User: The target is an archease domain-containing protein from Fervidobacterium: MYREIDHKADLFYEIVAENVDELLSDIVKILLENSSEKYSENKNILLIECLKNFTKKCYNIDVTNVNTNNEFLDWLFDTVNEIISLIDSGFYPFKTEQGCVYFCERRINLAIKALTYHNLSMKYHEGKLYVRMVFDV

The starting design is an antibody Fv: VH: QVQLQQWGAGLLKPSETLSLTCAVYGGSNSNALWSWIRQPPGKGLEWIGEITDKLITFYNPSLKSRVTMSVDTSKNQFSLKVSSVTAADTAVYFCARLDASGEQTEVWGKGTTVTVSS VL: QSVLTQPPSASGTPGQRVSISCSGSSSNIGTNFVWWYQQLPGTAPKLLIFLTDERPSGVPDRFSGSKSGTSASLAISGLRSEDEADYYCAALESSTNSDVFGTGTKVTVL

Co-folded model of the target and the binder:
Amino acid sequence: MYREIDHKADLFYEIVAENVDELLSDIVKILLENSSEKYSENKNILLIECLKNFTKKCYNIDVTNVNTNNEFLDWLFDTVNEIISLIDSGFYPFKTEQGCVYFCERRINLAIKALTYHNLSMKYHEGKLYVRMVFDV
Amino acid sequence: QVQLQQWGAGLLKPSETLSLTCAVYGGSNSNALWSWIRQPPGKGLEWIGEITDKLITFYNPSLKSRVTMSVDTSKNQFSLKVSSVTAADTAVYFCARLDASGEQTEVWGKGTTVTVSS
Amino acid sequence: QSVLTQPPSASGTPGQRVSISCSGSSSNIGTNFVWWYQQLPGTAPKLLIFLTDERPSGVPDRFSGSKSGTSASLAISGLRSEDEADYYCAALESSTNSDVFGTGTKVTVL
């Protein structure tokens, strides 16, 4: 579950996720909602070419071994910015599963340029991850 | 809303060429995957091959030397030929079309029973 | 010649959960997505699950798919008499760049 928070200059999102896999899924949805290939809120698009020729990138983190918020925030910053860089390189993220993102060759125009450390935060409360992110556009 | 109709000769002699056609009514022609699948009497499904909307073909390696698929986009028709048939080619032959846009639907024809005499 | 192995049969009573396994290898299920098909008696197959765990429109949420390693599973919760059918898994075989079906599982509702 994610929502945009009203702000003055950049895209500001809060994600409430049950786990890291759901967080990764919501991040990909946010990126695609800010691209030339917007999905309907109801449906994902399946590309025939993606079924036969794809690349998998895995972004695992063991939250039980994270001693500080800084380790999680560094992981998040690196993960999201790598995904953005792959999209800019012509790789389309069409599925997430078990900490991995699946890409196929398809160029899209992404409005988001980067995730910043500005106001980047994570809180753990009642078994859920509360993540706030500001994207440079 | 999308419907498939199949036709072709259902009774063949050994060494003849099986020829089946599948027509599409309704639906979009983009982001489609066209497949032929067969099912011998009392047995499971066997994939024969598929063709993309960009006319890229993939064949079951055990059948590849005898199988040709084609698409006539002006008629919305998808065809299968199997040369040099034997009794082992006796099966119900299905065409299928995956619409990979929007609704993620796959539609199958009702099947064509093909018998190769022994 | 790749084949995906399924149990030949499975059974349950109405309302119960039935699971169907599908065993493959690293070159098919291990690296590629799993599809599931339902074939009612005397009819053509129908797509039930695609991309391992996604349902087409019109497929009830009591059908679910998953995979772990080189094995996949279809679960039917809240079993109903209309679920009595043959079920097939399928996946891309990367070594031949071709699709392969499972051996099929007959589900009986007792």
């Amino acid at each position: 579950m994610y929502r945009e928070i009203d702000h003055k200059a950049d895209l500001f999102y809060e994600i409430v996720a049950e786990n890291v896999d759901e967080l990764l899924s919501d991040i990909v949805k946010i990126l695609l909602e800010n691209s030339s290939e917007k999905y309907s809120e109801n449906k994902n698009i399946l590309l025939i070419e993606c079924l036969k020729n794809f690349t998998k990138k895995c972004y695992n983190i063991d939250v039980t071994n994270v001693n500080t918020n800084n380790e999680f925030l560094d992981w998040l910053f690196d993960t999201v910015n790598e995904i953005i860089s792959l999209i800019d390189s012509g790789f389309y993220p069409f599925k997430t599963e078990q900490g991995c993102v699946y890409f196929c060759e398809r160029r899209i125009n992404l409005a988001i340029k980067a995730l910043t450390y500005h106001n980047l935060s994570m809180k753990y409360h009642e078994g859920k991850l509360y993540v706030r992110m500001v994207f440079d556009v | 809303q999308v419907q498939l109709q199949q036709w072709g000769a259902g009774l063949l002699k050994p060494s003849e060429t099986l020829s089946l056609t599948c027509a599409v009514y309704g639906g979009s022609n983009s982001n489609a995957l066209w497949s032929w699948i067969r099912q011998p009497p009392g047995k499971g499904l066997e994939w024969i091959g598929e063709i993309t909307d960009k006319l890229i073909t993939f064949y079951n390696p055990s059948l590849k030397s005898r199988v040709t698929m084609s698409v006539d986009t002006s008629k919305n028709q998808f065809s299968l030929k199997v040369s040099s048939v034997t009794a082992a080619d006796t099966a119900v032959y299905f065409c299928a079309r995956l619409d990979a846009s929007g609704e993620q639907t796959e539609v199958w024809g009702k099947g064509t029973t093909v018998t190769v005499s022994s | 010649q790749s084949v995906l192995t399924q149990p030949p049969s499975a059974s349950g009573t109405p309302g119960q959960r039935v699971s169907i396994s599908c065993s493959g290898s690293s070159s098919n299920i291990g690296t590629n997505f799993v599809w599931w098909y339902q074939q009612l008696p005397g009819t053509a197959p129908k797509l039930l699950i695609f991309l391992t765990d996604e349902r087409p429109s019109g497929v009830p949420d009591r059908f679910s798919g998953s995979k772990s390693g080189t094995s996949a599973s279809l679960a039917i919760s809240g079993l109903r008499s209309e679920d009595e059918a043959d079920y097939y898994c399928a996946a891309l075989e990367s070594s031949t760049n071709s699709d392969v079906f499972g051996t099929g599982t007959k589900v009986t509702v007792l």

How does it sit on the target?

Expert: Every structure and outcome here is computed by a prediction model, with no binding measured. Residues are numbered sequentially along each chain, not by an antibody scheme.

Heavy-chain Leu33, Thr52 and Ala100 gather around target Ile48, while heavy-chain Glu50 and light-chain Asp99 form salt bridges with target Lys52. Light-chain Phe33 lies against target Phe54, Phe94, Lys95 and Tyr102, and light-chain Asp53 and Glu54 pair with that same Lys95. This design is the reference until a variant outranks it.

User: Is binding lower or higher after heavy-chain N31R with light-chain T31I and L51R?

Expert: Lower, in the prediction. Both residues at position 31 only graze the target, whereas light-chain Leu51 rests against target Leu46 and Lys95. Arginine beside that lysine could be repelled, but the variant has no reliable pose, and the three mutations cannot be separated.

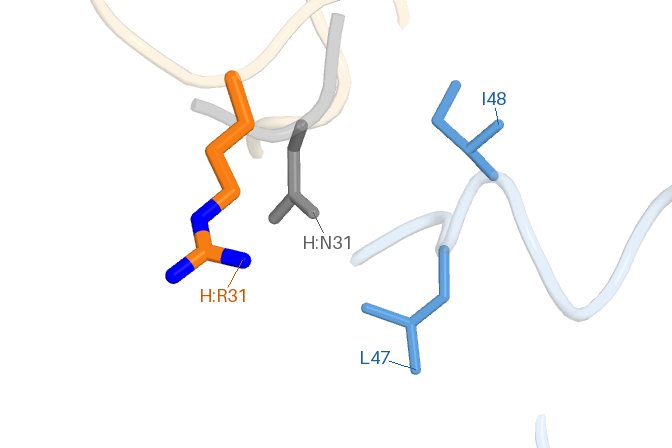
Heavy-chain N31R is overlaid on the reference pose, with the old side chain gray, the new one orange, and target Leu47 and Ile48 blue. These views use one predicted model apiece and draw its polar contacts as dashes; the discussion ignores those that don't recur across predictions.

User: Is heavy-chain L33F enhancing, neutral or detrimental for affinity?

Expert: Detrimental, as modelled. This CDR-H1 leucine sits against target Ile48. A rigid ring may be too bulky there, though the model cannot place the variant with confidence.

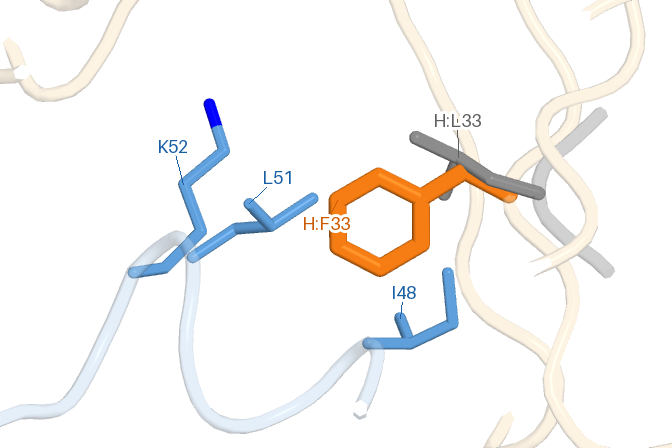
Heavy-chain L33F is shown with target Ile48, Leu51 and Lys52.

User: How does light-chain T52K alter the interaction?

Expert: The predicted interaction is diminished. The CDR-L2 threonine only brushes target Glu97. Lysine might pair with that acid, but it also brings positive charge toward target Lys95. Without a dependable pose, the cause stays open.

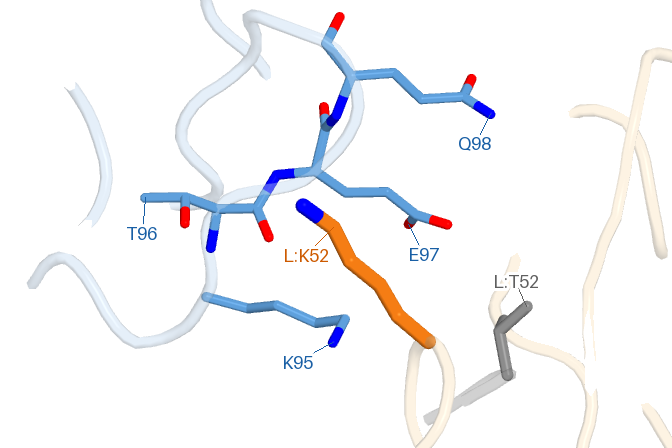
Light-chain T52K is overlaid on the reference pose beside target Lys95, Thr96, Glu97 and Gln98.

User: What do heavy-chain E50K and D53Y do to affinity?

Expert: They are predicted to reduce it. In CDR-H2, D53Y removes an acid near target Glu49, while E50K reverses the charge that pairs with target Lys52. The reversal is the likelier culprit, but it is not tested alone and no clear pose emerges.

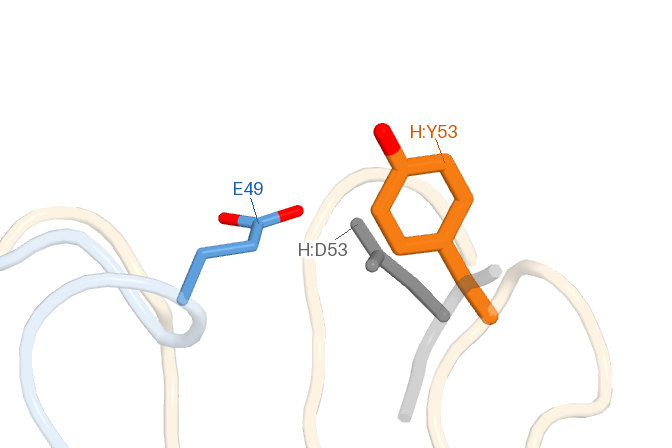
Heavy-chain D53Y is overlaid on the reference pose beside target Glu49.

User: How would you describe the impact of heavy-chain D53A with light-chain F33N?

Expert: Negative, by the prediction, and the placement is uncertain. Alanine removes the like charge near target Glu49, but small, polar asparagine replaces the CDR-L1 ring that meets target Phe54, Phe94 and Tyr102. Losing that aromatic packing plausibly outweighs any relief.

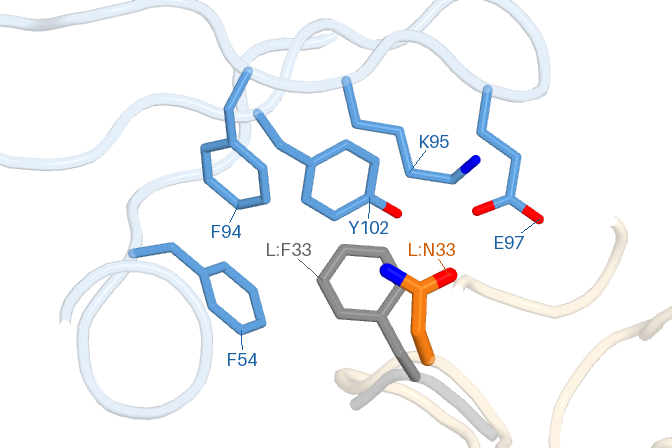
Light-chain F33N is overlaid on the reference pose among target Phe54, Phe94, Lys95 and Tyr102.

User: Would light-chain F33P with E54D give a stronger or weaker binder?

Expert: A weaker one is expected. Proline removes the same ring and constrains the backbone, while aspartate shortens the acid that reaches target Lys95. Either could matter, and there is no trustworthy pose to distinguish them.

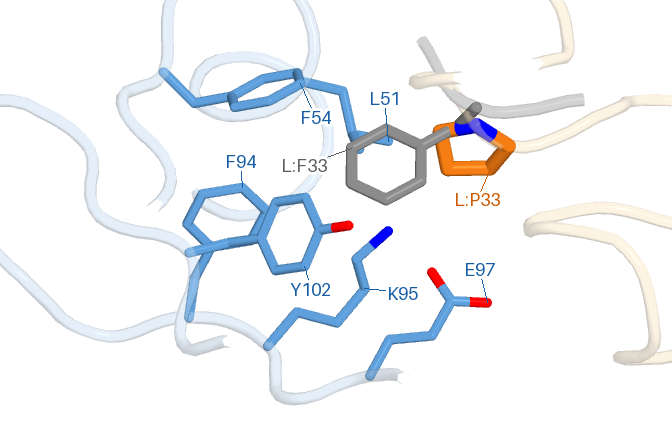
Light-chain F33P is shown with target Phe54, Phe94, Lys95 and Tyr102.

User: Is binding lower or higher after light-chain L51F?

Expert: Predicted binding is lower. Phenylalanine keeps this CDR-L2 position hydrophobic, so the space by target Leu46 and Lys95 may suit leucine's smaller, branched shape. The variant's own contacts are unresolved.

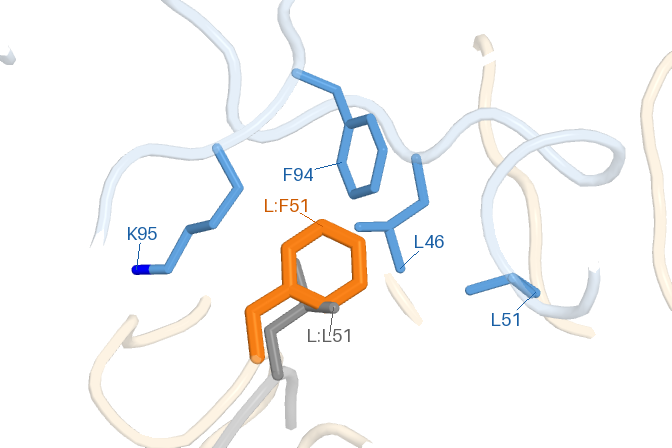
Light-chain L51F is shown with target Leu46, Leu51, Phe94 and Lys95.

User: Classify the effect of light-chain L92R on affinity.

Expert: Strongly enhancing, as computed, and this variant becomes the reference. The CDR-L3 leucine hardly reaches target Leu51 and Lys52, whereas arginine lies against Lys52. Light-chain Phe33 also gains contact with target Glu97, while heavy-chain Phe58 loses its contact with Lys52. Arginine's longer reach may help, but it puts two positive charges close together, so the contacts only partly explain so large a gain.

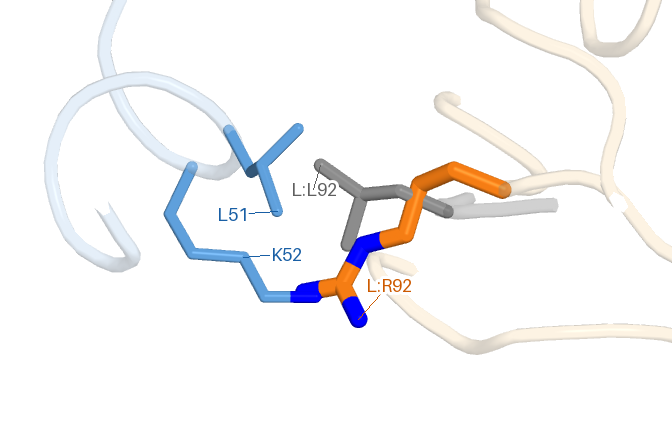
Light-chain L92R is shown with target Leu51 and Lys52.

User: State how heavy-chain A32V, E50D and F58Y alter the interaction.

Expert: The modelled interaction is enhanced, and all three carry forward. Val32, like alanine, only skims target Ile48. Asp50 keeps the salt bridge to target Lys52, and Tyr58 leans on that lysine where phenylalanine has no steady contact. Heavy-chain Leu33 now meets Lys52 too, and light-chain Arg92 hydrogen-bonds to its backbone. A closer fit around the lysine is a reasonable explanation, though no single mutation can take the credit.

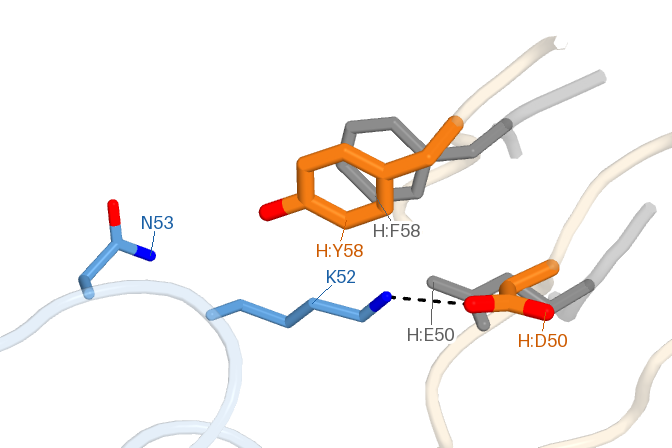
Heavy-chain E50D and F58Y are shown with target Lys52 and Asn53.

User: What does the reversal, heavy-chain D50E, do to affinity?

Expert: It leaves predicted affinity about the same, so the reference keeps Asp50. Either acid pairs with target Lys52, suggesting that charge matters more than length. Heavy-chain Leu33 loses contact with Lys52, and light-chain Lys67 with target Gln98, at no evident cost.

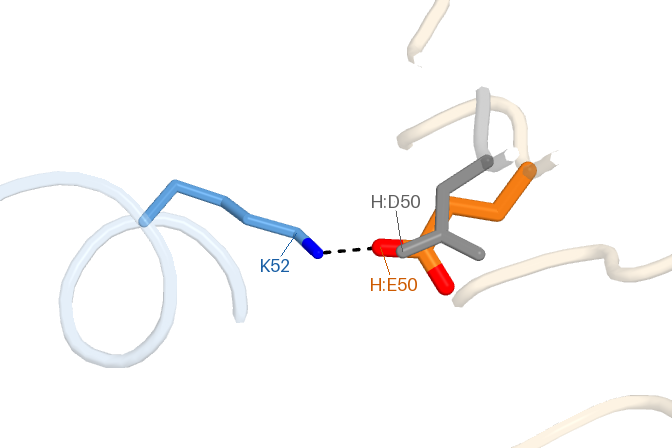
Heavy-chain D50E is shown with target Lys52.

User: What is the impact of heavy-chain G102T with light-chain N32V and L51Y?

Expert: Strongly negative, the model predicts, with no settled pose. Heavy-chain Gly102 and light-chain Asn32 make only glancing contacts. Light-chain Leu51, however, nestles against target Leu46 and Lys95, with a backbone hydrogen bond to the latter. Tyrosine may crowd that site, as suspected for phenylalanine, though the other mutations could also distort their loops.

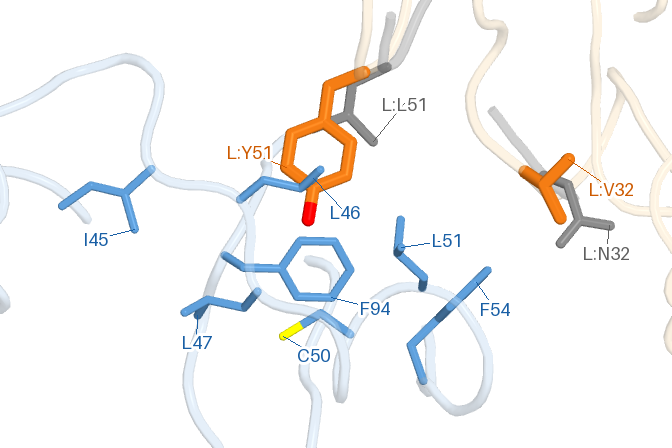
Light-chain L51Y and N32V are shown with target residues including Leu46, Leu51, Phe54 and Phe94.

User: With heavy-chain V32L and L98K, is the binder stronger or weaker?

Expert: Much weaker, in the prediction. Position 32 stays marginal, but Leu98 in CDR-H3 presses on target Ile48, and lysine scarcely touches it. Heavy-chain Thr52 and Ala100 also lose Ile48, and light-chain Lys67 loses its packing against target Glu97. A charge probably disrupts the hydrophobic cluster around Ile48, although L98K is not isolated.

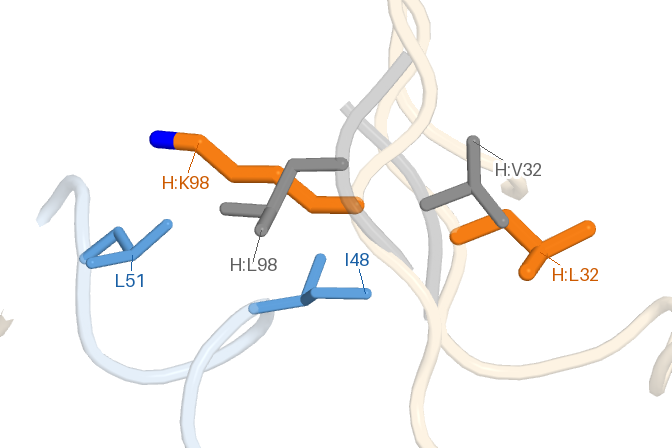
Heavy-chain L98K and V32L are shown with target Ile48 and Leu51.

User: Is binding lower or higher after heavy-chain Q104V with light-chain T31D?

Expert: Higher, as predicted, and both join the reference. In CDR-L1, threonine only skirts target Phe54, Lys56 and Tyr102, whereas aspartate forms a salt bridge with Lys56. Heavy-chain position 104 grazes target Leu46 either way, and light-chain Arg92 stops packing against target Lys52. The new charge pair is the most visible explanation, but valine may contribute.

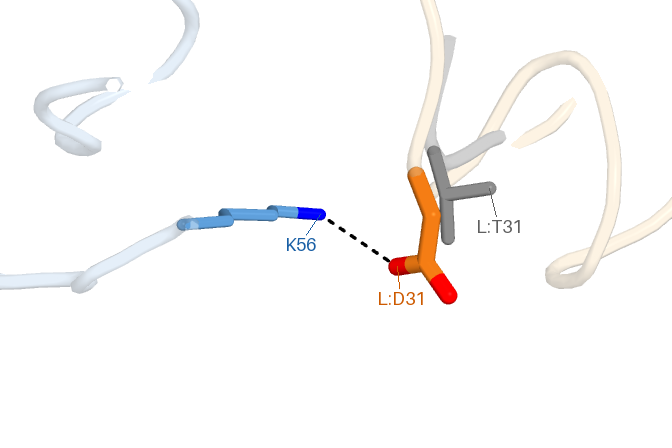
Light-chain T31D is shown with target Lys56.

User: How do you classify heavy-chain N31W and D53M with light-chain N32L?

Expert: Highly detrimental to computed affinity. In the reference, heavy-chain Asn31 hydrogen-bonds to the backbone of target Leu46 and Ile48 and rests on Leu47. Tryptophan loses all of this, and heavy-chain Thr52 comes away from Ile48. Heavy-chain position 53 stays peripheral, and light-chain Leu32 preserves the contact with target Phe54. That points to the lost asparagine, without proving it responsible.

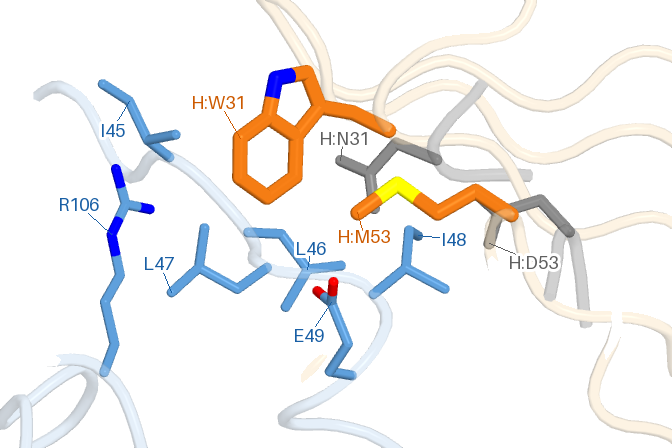
Heavy-chain N31W and D53M are shown with target residues including Leu46, Leu47, Ile48 and Glu49.

User: How does light-chain F33W change the interaction?

Expert: It is greatly diminished in the model. Tryptophan still meets target Phe54, Phe94, Lys95 and Tyr102, but no longer Glu97. That difference hardly explains the size of the drop, so perhaps the larger ring fits the patch less comfortably.

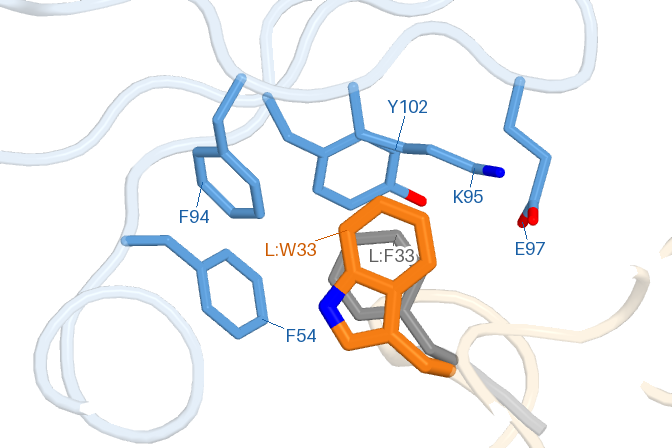
Light-chain F33W is shown with target Phe54, Phe94, Lys95, Glu97 and Tyr102.

User: What does heavy-chain S101G do to affinity?

Expert: It leaves expected affinity essentially alone, and the reference stands. This CDR-H3 serine barely reaches target Ile45, and glycine makes no steady contact, so there seems little to lose. Heavy-chain Val104 gains packing against target Leu46, as does light-chain Arg92 against the like-charged target Lys52, without a net benefit.

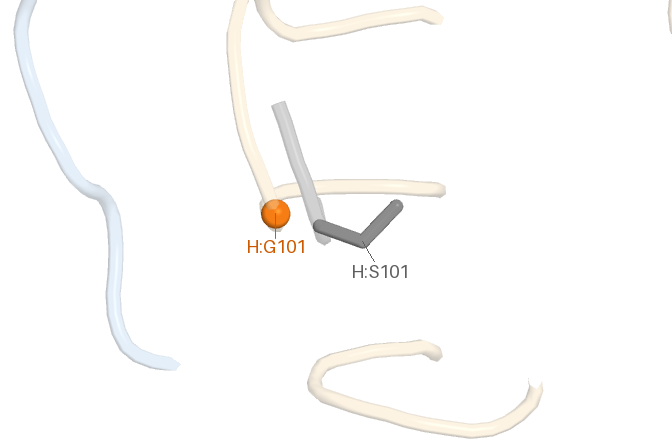
Heavy-chain S101G is shown, with no target residue near enough to draw.

User: Which design ranks best overall?

Expert: The one carrying heavy-chain A32V, E50D, F58Y and Q104V with light-chain T31D and L92R. It ranks far above the start, and its interface is confidently predicted.

Its sequence is: VH: QVQLQQWGAGLLKPSETLSLTCAVYGGSNSNVLWSWIRQPPGKGLEWIGDITDKLITYYNPSLKSRVTMSVDTSKNQFSLKVSSVTAADTAVYFCARLDASGEVTEVWGKGTTVTVSS VL: QSVLTQPPSASGTPGQRVSISCSGSSSNIGDNFVWWYQQLPGTAPKLLIFLTDERPSGVPDRFSGSKSGTSASLAISGLRSEDEADYYCAARESSTNSDVFGTGTKVTVL

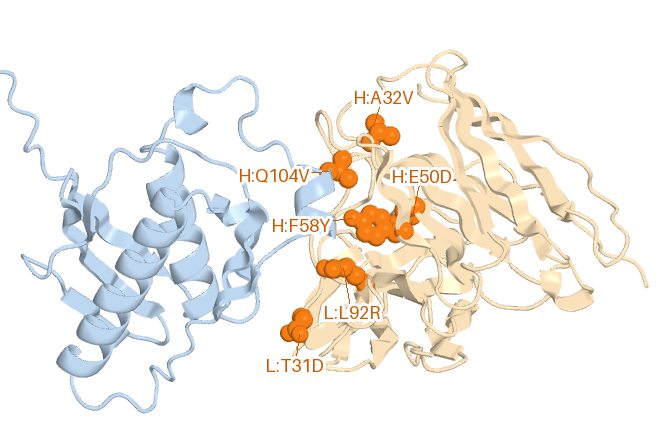
The final complex has the target in pale blue, the binder in pale orange, and side chains that differ from the start as orange spheres.

User: What does this target want from a binder?

Expert: The predictions favor closely sized hydrophobic side chains. Heavy-chain Leu33, Leu98 and Ala100 surround target Ile48, light-chain Leu51 meets target Leu46 and Lys95, and light-chain Phe33 covers the target's aromatic patch. A compact polar residue, heavy-chain Asn31, suits the target backbone at Leu46 and Ile48.

They also favor acids facing the target's lysines: heavy-chain Asp50 or Glu50 for Lys52, light-chain Asp31 for Lys56, and light-chain Asp53 and Glu54 for Lys95. Heavy-chain Tyr58 flanks target Lys52, and light-chain Arg92, the clearest single gain, hydrogen-bonds to its backbone.

They disfavor larger aromatic replacements at heavy-chain 33 and light-chain 33 and 51. Variants that put lysine at heavy-chain 50 or 98, replace heavy-chain Asn31 or remove the ring of light-chain Phe33 also rank lower, though always alongside other mutations. Light-chain 52, which hydrogen-bonds to target Glu97 in the best design, is predicted to do better as threonine than as lysine.